# Tuning an antibody Fv against an AIG2-like domain

The target is a gamma-glutamylcyclotransferase AIG2-like domain-containing protein from Micromonosporaceae.

Target sequence: MPMLFSYGTLRDPAVQQATFGRLLTGQGDHLPGYAVTMLEITDPDVLAVSGQTHHPILVETGDEADSVPGAVFELTDDELVAADGYEVDDYYRVLVSLASGIRAWVYVAATP

Starting Fv, with the heavy and light chains each numbered sequentially: VH: EVQLVESGGGLVQPGGSLRLSCAASGFTIDDYEMHWVRQAPGKGLEWVAYINAYISYTSYADSVKGRFTISADTSKNTAYLQMNSLRAEDTAVYYCARGDVLNFGRLDYWGQGTLVTVSS VL: DIQMTQSPSSLSASVGDRVTITCRASQSIGNYLAWYQQKPGKAPKLLIYSATILQSGVPSRFSGSRSGTDFTLTISSLQPEDFATYYCQQEGQYTTRLTFGQGTKVEIK

Computed backbone of the complex, before any changes:
């Protein structure tokens, strides 16, 4: 079963219900060697629909003192595809090692 | 019924040490993040440290890093704050608080605090 | 670290007044902001989490809102028991360190 690490809105119950049709069971974890920065949203159509001016992106810092808190969830393969659909615009997934030692997928920003 | 009870505060000289305890009941500390937050007399709240006991992860404010150590004993359902090399500016009421692991940092239950006074 | 700037630092209001307290984050924190109430000699109490969601048992006269990095706590009709200091806090979604605003003291005339 694939594991997904979320530091963003895929942790929210409303998003989970809309995306997966169920609430996920998760546990707290951390992604070392990364930091989150906020990228300004400049597309007027996205700004008008979303109401958000910035979105989070992960940046690999190479400094193990940096860490991003989040939650890890076990998904089915179909649910992982659903998560891809939710993140499709600006994100793609990579496999990372969490502080717990769990190997999990995380969404990172597509190239700038 | 969720309860957090701090203990171990007192008067200590600069350079001294104290160990604070936070005994939890009504929940298992493995399922949450446990935090220490302090408040100097007449001042605002300052986050100090947290522990995720399940994955053995800790984080510290810069002001205490290297001097304070947060730990947990899950068999006693208790979190600890070992405070070494104490300074006058560490004088505060120290609160223990419980944080949600899915939306980390939201502190939904607090203890009543224990006073630490660092004075000659 | 993410700086949280509250305003005003203090205010006086009458019972029944609408009271607004603001908090600005130094960078985007999404909706991940909490509000706490602290009465003298007591531990803080969580009022609002995720910017807008009332904690169980909190009166409905309290509400929270967000516009970008600006967050607002509103008390729609101030009651005598609302005399307290209020703190905002970024919930640490994007960092392992938490920060509080400096506090807003609300005094009842």
């Amino acid at each position: 079963m694939p594991m997904l690490f979320s530091y963003g809105t895929l942790r929210d119950p409303a998003v989970q219900q809309a995306t997966f049709g169920r609430l996920l069971t998760g546990q707290g974890d951390h992604l070392p060697g990364y930091a989150v920065t906020m990228l300004e949203i400049t597309d007027p159509d996205v700004l008008a629909v979303s109401g958000q001016t910035h979105h989070p992106i992960l940046v690999e810092t190479g400094d193990e003192a940096d860490s991003v808190p989040g939650a890890v969830f076990e998904l089915t393969d179909d649910e992982l595809v659903a998560a891809d659909g939710y993140e499709v615009d600006d994100y793609y997934r990579v496999l990372v090692s969490l502080a717990s030692g769990i190997r999990a997928w995380v969404y990172v920003a597509a190239t700038p | 019924e969720v309860q957090l009870v701090e203990s171990g505060g007192g008067l200590v000289q600069p350079g001294g040490s104290l160990r604070l305890s936070c005994a939890a009941s009504g929940f298992t500390i493995d399922d949450y993040e446990m935090h220490w937050v302090r408040q100097a007399p007449g001042k605002g709240l300052e986050w100090v440290a947290y522990i995720n006991a399940y994955i053995s992860y800790t984080s510290y404010a810069d002001s205490v890093k290297g001097r304070f150590t947060i730990s947990a004993d899950t068999s006693k359902n208790t979190a600890y704050l070992q405070m070494n090399s104490l300074r006058a500016e560490d004088t505060a009421v120290y609160y223990c608080a419980r944080g949600d692991v899915l939306n980390f940092g939201r502190l939904d239950y607090w203890g009543q605090g224990t006073l630490v006074t660092v004075s000659s | 670290d993410i700086q949280m700037t509250q305003s005003p630092s203090s205010l006086s209001a009458s019972v029944g007044d609408r009271v607004t307290i603001t908090c600005r984050a130094s960078q985007s924190i999404g909706n991940y902001l909490a509000w706490y109430q602290q009465k003298p000699g007591k531990a803080p109490k969580l009022l609002i989490y995720s910017a807008t969601i009332l904690q169980s048992g909190v009166p409905s006269r309290f509400s929270g809102s967000r516009s970008g990095t600006d967050f607002t706590l509103t008390i729609s009709s101030l009651q005598p028991e609302d005399f307290a200091t209020y703190y905002c806090q970024q919930e640490g979604q994007y960092t392992t360190r938490l920060t509080f605003g400096q506090g807003t003291k609300v005094e009842i005339k």

Every structure and binding outcome here is computed rather than measured.

1. All told, the light tyrosine 32 to glutamate variant is predicted to bind the target more weakly. In CDR-L1, the tyrosine donates a hydrogen bond to the target's Asp12. The variant has no reliable pose to inspect, but replacing a donor with a negative charge beside an aspartate is a likely source of trouble. The starting design remains the template.

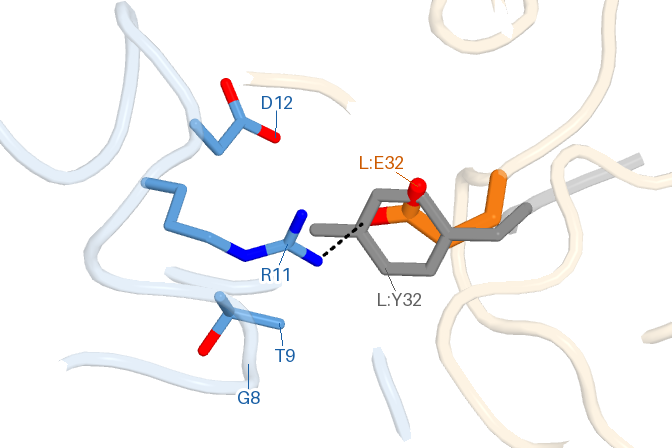
Light tyrosine 32 to glutamate near the target's Arg11 and Asp12, with the old side chain gray, the new one orange and target residues blue. In every panel, a dashed line is a polar contact in that particular model; the text follows the consensus of the predictions, so the two can differ.

2. With heavy isoleucine 55 to proline introduced, predicted affinity falls sharply. This CDR-H2 isoleucine rests against the target's Asp29, His30 and Ser100. The model cannot place the variant with confidence. Proline has less reach and restricts the backbone, so it may both give up that packing and distort the loop. Ile55 stays.

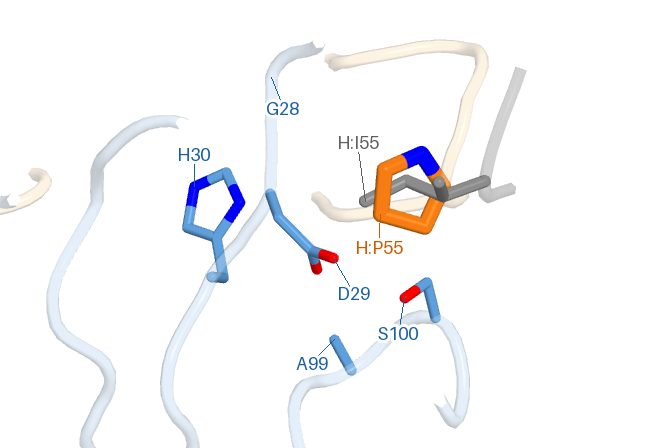
Heavy isoleucine 55 to proline, with the target's Asp29, His30 and Ser100.

3. When heavy glutamate 33 to phenylalanine is modeled, the complex is strongly destabilized. The CDR-H1 glutamate only grazes the target's His30, and the variant yields no dependable pose, so the contacts do not explain a loss this large. A bulky ring may simply not fit there. The template is unchanged.

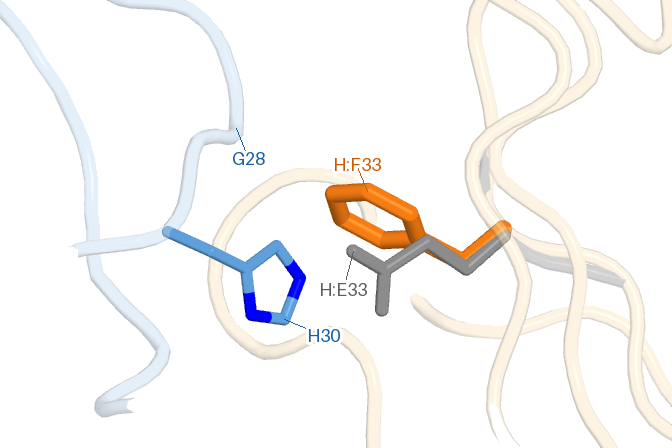
Heavy glutamate 33 to phenylalanine, laid onto the template's pose, with the target's Gly28 and His30.

4. The predicted binding verdict on heavy tyrosine 57 to aspartate: worsened. Tyr57, in CDR-H2, lies against His30 and Ser67 on the target's strands. The variant's placement is uncertain, but a short, charged side chain probably cannot cover the surface that the ring does. The tyrosine is kept.

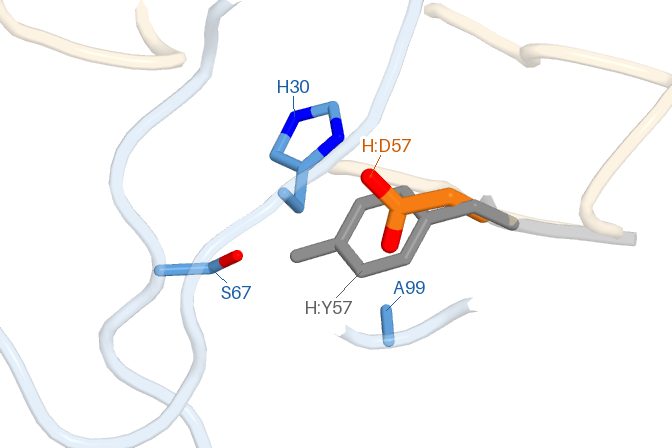
Heavy tyrosine 57 to aspartate, with the target's His30, Ser67 and Ala99.

5. Overall, the heavy tyrosine 54 to asparagine variant is expected to bind about as well as the template. The CDR-H2 tyrosine both packs against and hydrogen-bonds to the target's Gln27, which asparagine hardly reaches. Meanwhile, heavy Tyr57 picks up the target's Ala99. Either the Gln27 contact is worth little or the new one offsets its loss. The mutation is not carried forward.

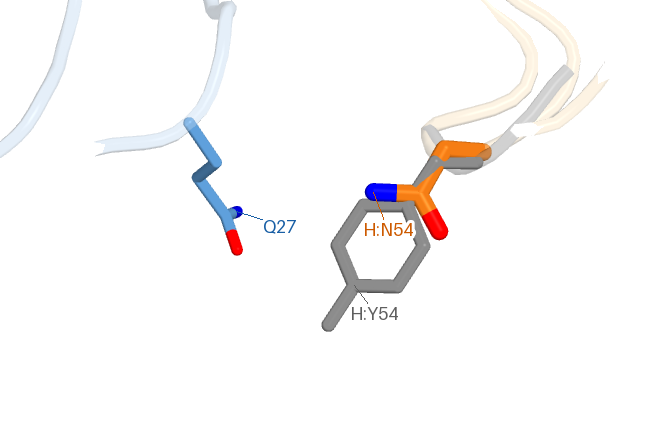
Heavy tyrosine 54 to asparagine beside the target's Gln27.

6. With heavy leucine 102 to isoleucine in place, computed affinity rises. Both side chains at this CDR-H3 position cover the target's Gly26 and Gln27, but isoleucine touches Ala71 instead of Phe73, and its backbone forms a hydrogen bond to the target's Arg11. Light Gln93 also bonds to Arg11, while light Tyr32 loses its bond to Asp12. Branching closer to the backbone may seat the loop in a way that favors the arginine. This variant becomes the template.

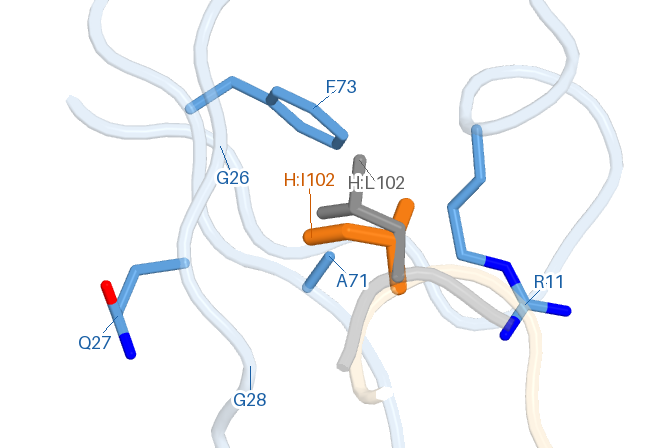
Heavy leucine 102 to isoleucine among the target's Arg11, Gly26, Gln27, Ala71 and Phe73.

7. When light tyrosine 32 to phenylalanine and light glutamine 93 to tyrosine are modeled together, the stability of the complex is essentially unaffected. Tyr32 only brushes the target's Gly8 and Arg11, whereas Phe32 packs against Gly8, Thr9, Arg11 and Asp12. In CDR-L3, Tyr93 exchanges the glutamine's bond to Arg11 for packing on Gly8 and Thr9.

Elsewhere, light Asn31 gains a hydrogen bond to the target's Asp12, and heavy Val101 takes over the target's Gln27 from heavy Ile102. Light Ser28 and Thr96 let go of the target's Met38 and Ser67, respectively. Gains and losses appear to cancel, and neither mutation is adopted.

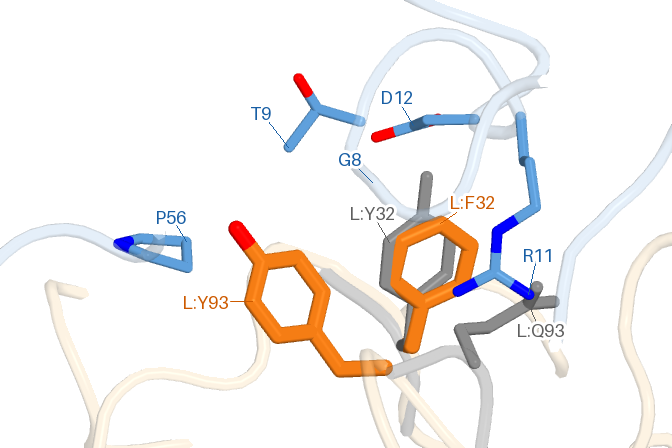
Light tyrosine 32 to phenylalanine and glutamine 93 to tyrosine, with the old binder laid onto the new pose, near the target's Gly8, Thr9, Arg11 and Asp12.

8. For light threonine 96 to proline, the predicted verdict is improved binding. Old and new residues both sit against the target's Ser67. Heavy Tyr57 shifts its packing from Ser67 to the target's Ala99, and heavy Val101 loses the target's Gly28. These changes do not clearly explain the gain, though proline may hold CDR-L3 in a shape suited to binding. Pro96 joins the template.

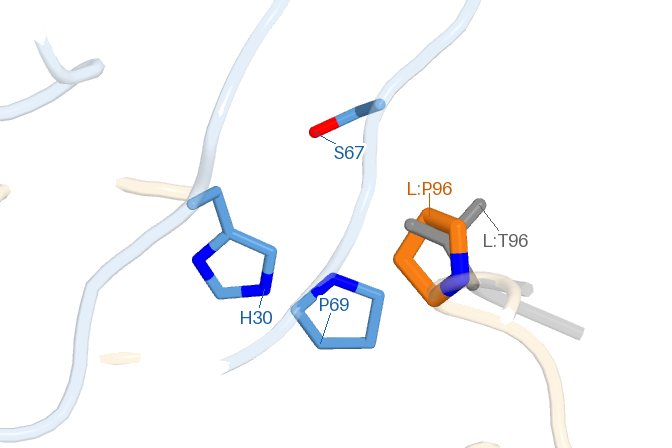
Light threonine 96 to proline, with the target's His30, Ser67 and Pro69.

9. On balance, the heavy tyrosine 50 to tryptophan variant is predicted to bind less tightly. The CDR-H2 tyrosine packs against the target's His30 and hydrogen-bonds to it, and tryptophan keeps only the packing. Heavy Glu33 now bonds to His30, heavy Val101 regains the target's Gly28, and heavy Tyr57 goes from a hydrogen bond with the target's Ser67 to simple packing. The new contacts apparently do not make up for the lost bonds, and Tyr50 stays.

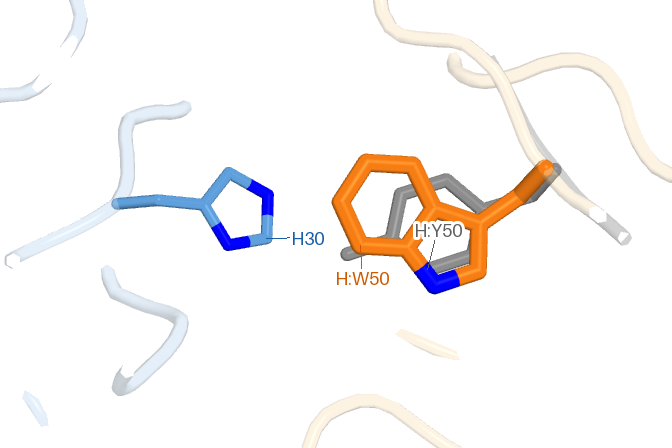
Heavy tyrosine 50 to tryptophan beside the target's His30.

10. With heavy asparagine 103 to glutamine and light glutamine 93 to alanine introduced together, modeled affinity rises. In CDR-H3, Asn103 makes only glancing contact with the target's Arg11 and Asp12. Glutamine, one methylene longer, packs on Arg11 and hydrogen-bonds to its backbone. Light Ala93 gives up the bond that Gln93 made to Arg11 and has no lasting target contact, while heavy Phe104 gains the target's Gly70. The extra reach is a plausible benefit, but the two mutations cannot be credited separately. Both enter the template.

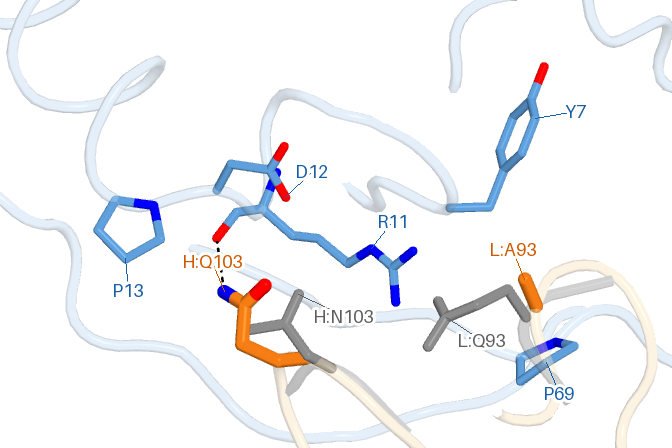
Heavy asparagine 103 to glutamine and light glutamine 93 to alanine, with the target's Tyr7, Arg11, Asp12, Pro13 and Pro69.

11. When heavy glutamine 103 to aspartate is modeled, the complex is destabilized. Both the packing on the target's Arg11 and the bond to its backbone disappear, and the carboxylate lands close to the target's Asp12. Aspartate cannot donate that hydrogen bond, and repulsion between the two acids probably adds to the cost. Gln103 is retained.

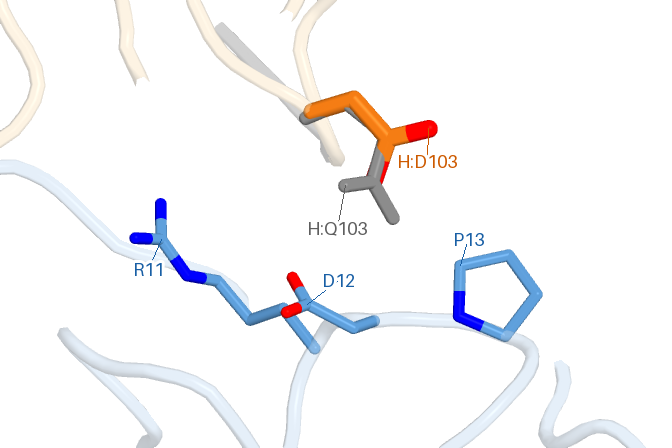
Heavy glutamine 103 to aspartate near the target's Arg11, Asp12 and Pro13.

12. The computed binding verdict on heavy isoleucine 102 to threonine: worsened. Threonine still touches the target's Gly26, Gln27 and Ala71, but the backbone bond to the target's Arg11 is gone. Light Tyr32, which bonds to Arg11 in the current template, also loses that link, although the backbone of light Ala93 gains one. Threonine branches just as isoleucine does, so nonpolar bulk seems to matter along with shape. The template keeps Ile102.

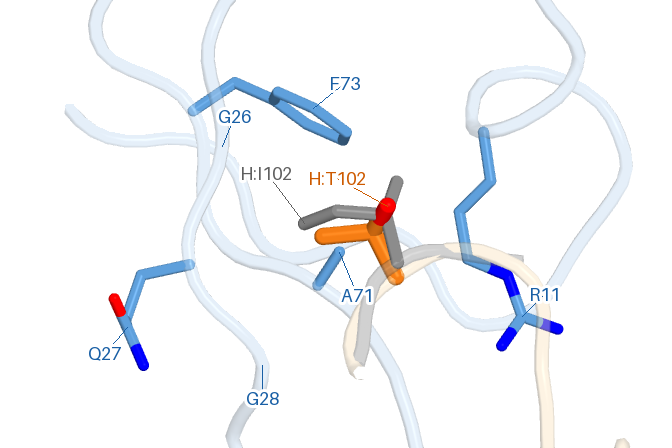
Heavy isoleucine 102 to threonine, with the target's Arg11, Gly26, Gln27 and Ala71.

13. All told, the heavy asparagine 52 to aspartate variant is expected to bind more weakly. Either residue at this CDR-H2 position only skims the target's Gly28, so the contacts offer no explanation. One possibility is that a negative charge is unwelcome near the strand carrying the target's Asp29. Asn52 stays.

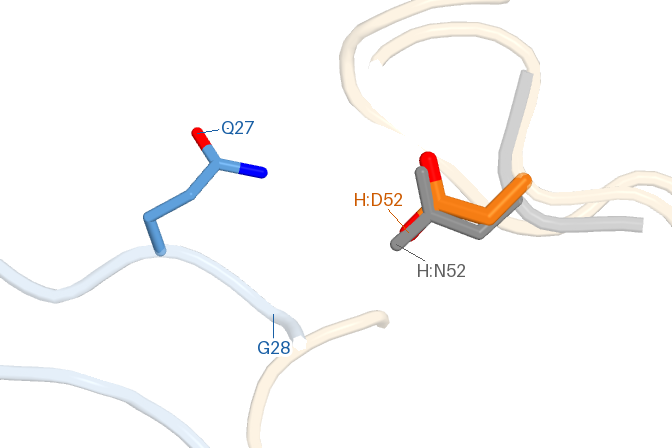
Heavy asparagine 52 to aspartate near the target's Gln27 and Gly28.

14. With heavy isoleucine 55 to valine introduced, predicted affinity falls. Isoleucine here spans the target's Asp29 and Ser100, while valine, one carbon smaller, reaches only Ser100. Heavy Phe104 also slips off the target's Gly70. Together with the proline result, this suggests that the site needs isoleucine's full length. The mutation is dropped.

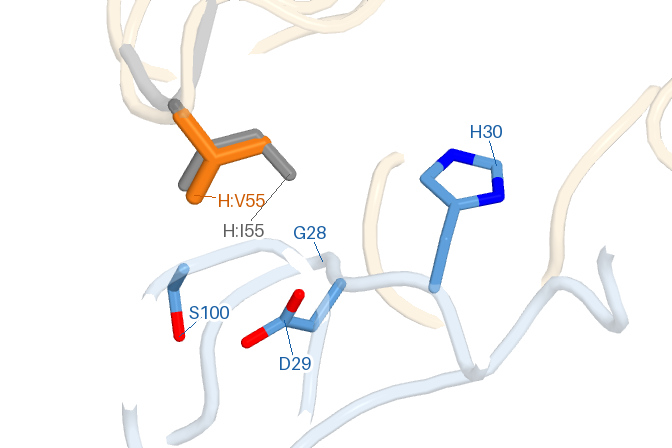
Heavy isoleucine 55 to valine, with the target's Asp29, His30 and Ser100.

15. When light tyrosine 32 to aspartate is modeled, the complex loses stability. The tyrosine's packing and hydrogen bond with the target's Arg11 give way to a salt bridge with the same arginine, and light Tyr94 loses the target's Met38. Both acids tried here fare poorly, while phenylalanine was tolerated as part of a double mutation. The ring is therefore probably worth more than a charge pair, especially with the target's Asp12 next door. Tyr32 remains.

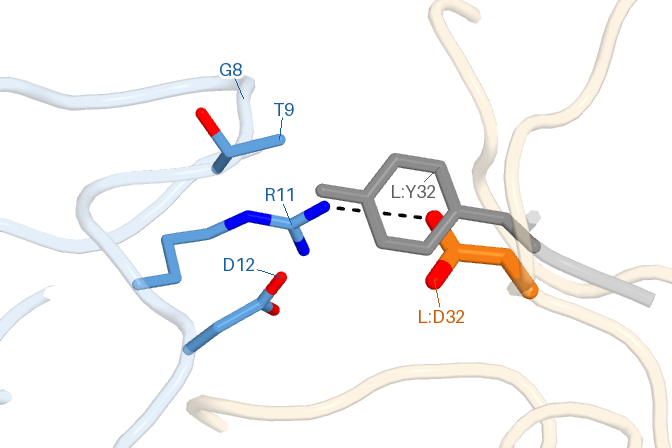
Light tyrosine 32 to aspartate, with the target's Gly8, Thr9, Arg11 and Asp12.

16. For heavy tyrosine 50 to glutamine, the predicted verdict is weaker binding. Glutamine can form hydrogen bonds, but here it scarcely meets the target's His30, giving up both the tyrosine's bond and its packing. Heavy Phe104 loses the target's Gly70 as well. A polar group seems to be of little use without the ring to position it, and the template stands.

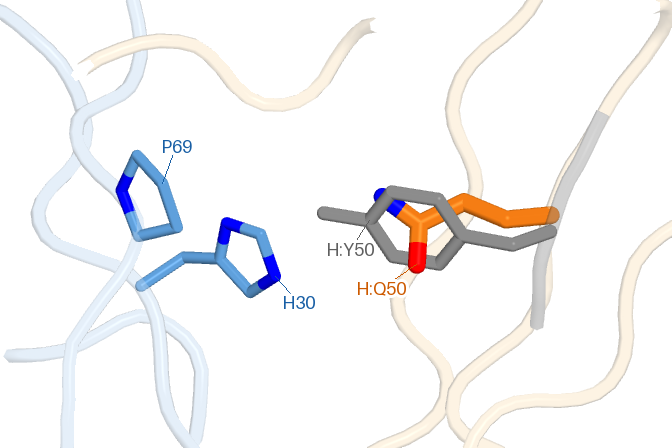
Heavy tyrosine 50 to glutamine, with the target's His30 and Pro69.

17. Overall, the heavy tyrosine 50 to phenylalanine variant is predicted to bind the target more weakly. The ring still packs on the target's His30, and the only contact lost is the hydrogen bond. All three replacements at this position lack that bond, and this one removes nothing but the hydroxyl, making it the clearest evidence that the bond matters. Tyr50 is kept.

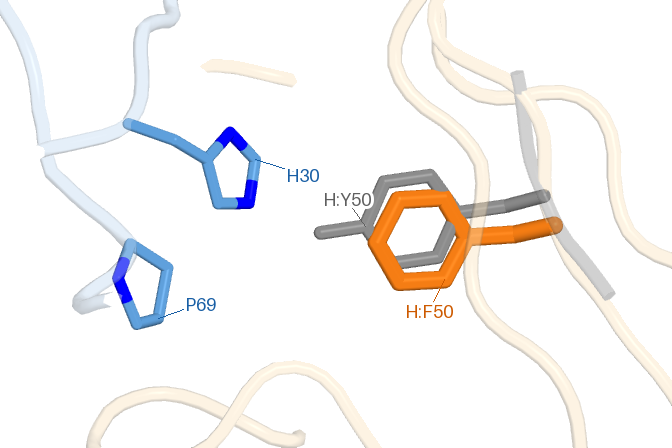
Heavy tyrosine 50 to phenylalanine, with the target's His30 and Pro69.

The best design is the template established by variant 10. It carries heavy leucine 102 to isoleucine, heavy asparagine 103 to glutamine, light glutamine 93 to alanine and light threonine 96 to proline. It is predicted to bind far better than the starting Fv, with moderate confidence in the modeled interface.

Final sequence: VH: EVQLVESGGGLVQPGGSLRLSCAASGFTIDDYEMHWVRQAPGKGLEWVAYINAYISYTSYADSVKGRFTISADTSKNTAYLQMNSLRAEDTAVYYCARGDVIQFGRLDYWGQGTLVTVSS VL: DIQMTQSPSSLSASVGDRVTITCRASQSIGNYLAWYQQKPGKAPKLLIYSATILQSGVPSRFSGSRSGTDFTLTISSLQPEDFATYYCQQEGAYTPRLTFGQGTKVEIK

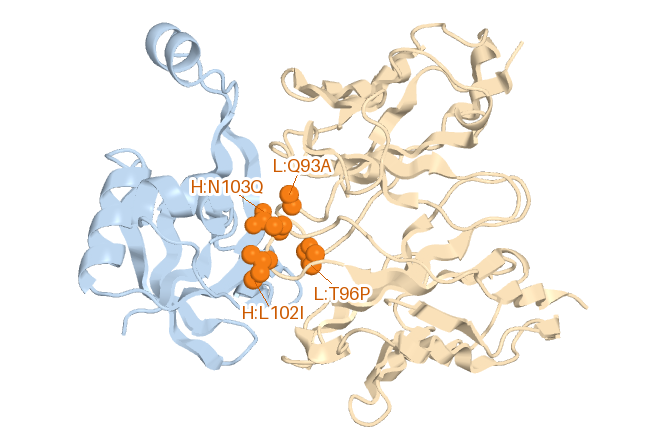
The whole final complex, with the target pale blue, the binder pale orange and the side chains that differ from the start as orange spheres.

So what does this target want from a binder? Along the strand holding its Asp29 and His30, the predictions favor CDR-H2 as it began: a tyrosine at heavy 50 to supply both ring and hydroxyl, a full-length isoleucine at heavy 55, and a tyrosine at heavy 57 that also reaches the target's Ser67 and Ala99. Heavy 54 appears more forgiving.

Around the target's helical Arg11, they favor packing and neutral hydrogen bonds, from a branched, nonpolar isoleucine at heavy 102, an aromatic ring at light 32, and a glutamine at heavy 103, which came paired with alanine at light 93. Proline is favored at light 96, against the target's Ser67. Heavy Phe104 covers the target's Pro69 and Gly70, and light Tyr94 covers its Tyr7, Val36, Met38 and Pro56, though neither binder residue was varied.

The predictions argue against new acids at light 32 and heavy 52, 57 and 103, even where a salt bridge forms. They also disfavor a bulky ring at heavy 33, proline or valine at heavy 55, a small polar residue at heavy 102, and losing the hydroxyl at heavy 50.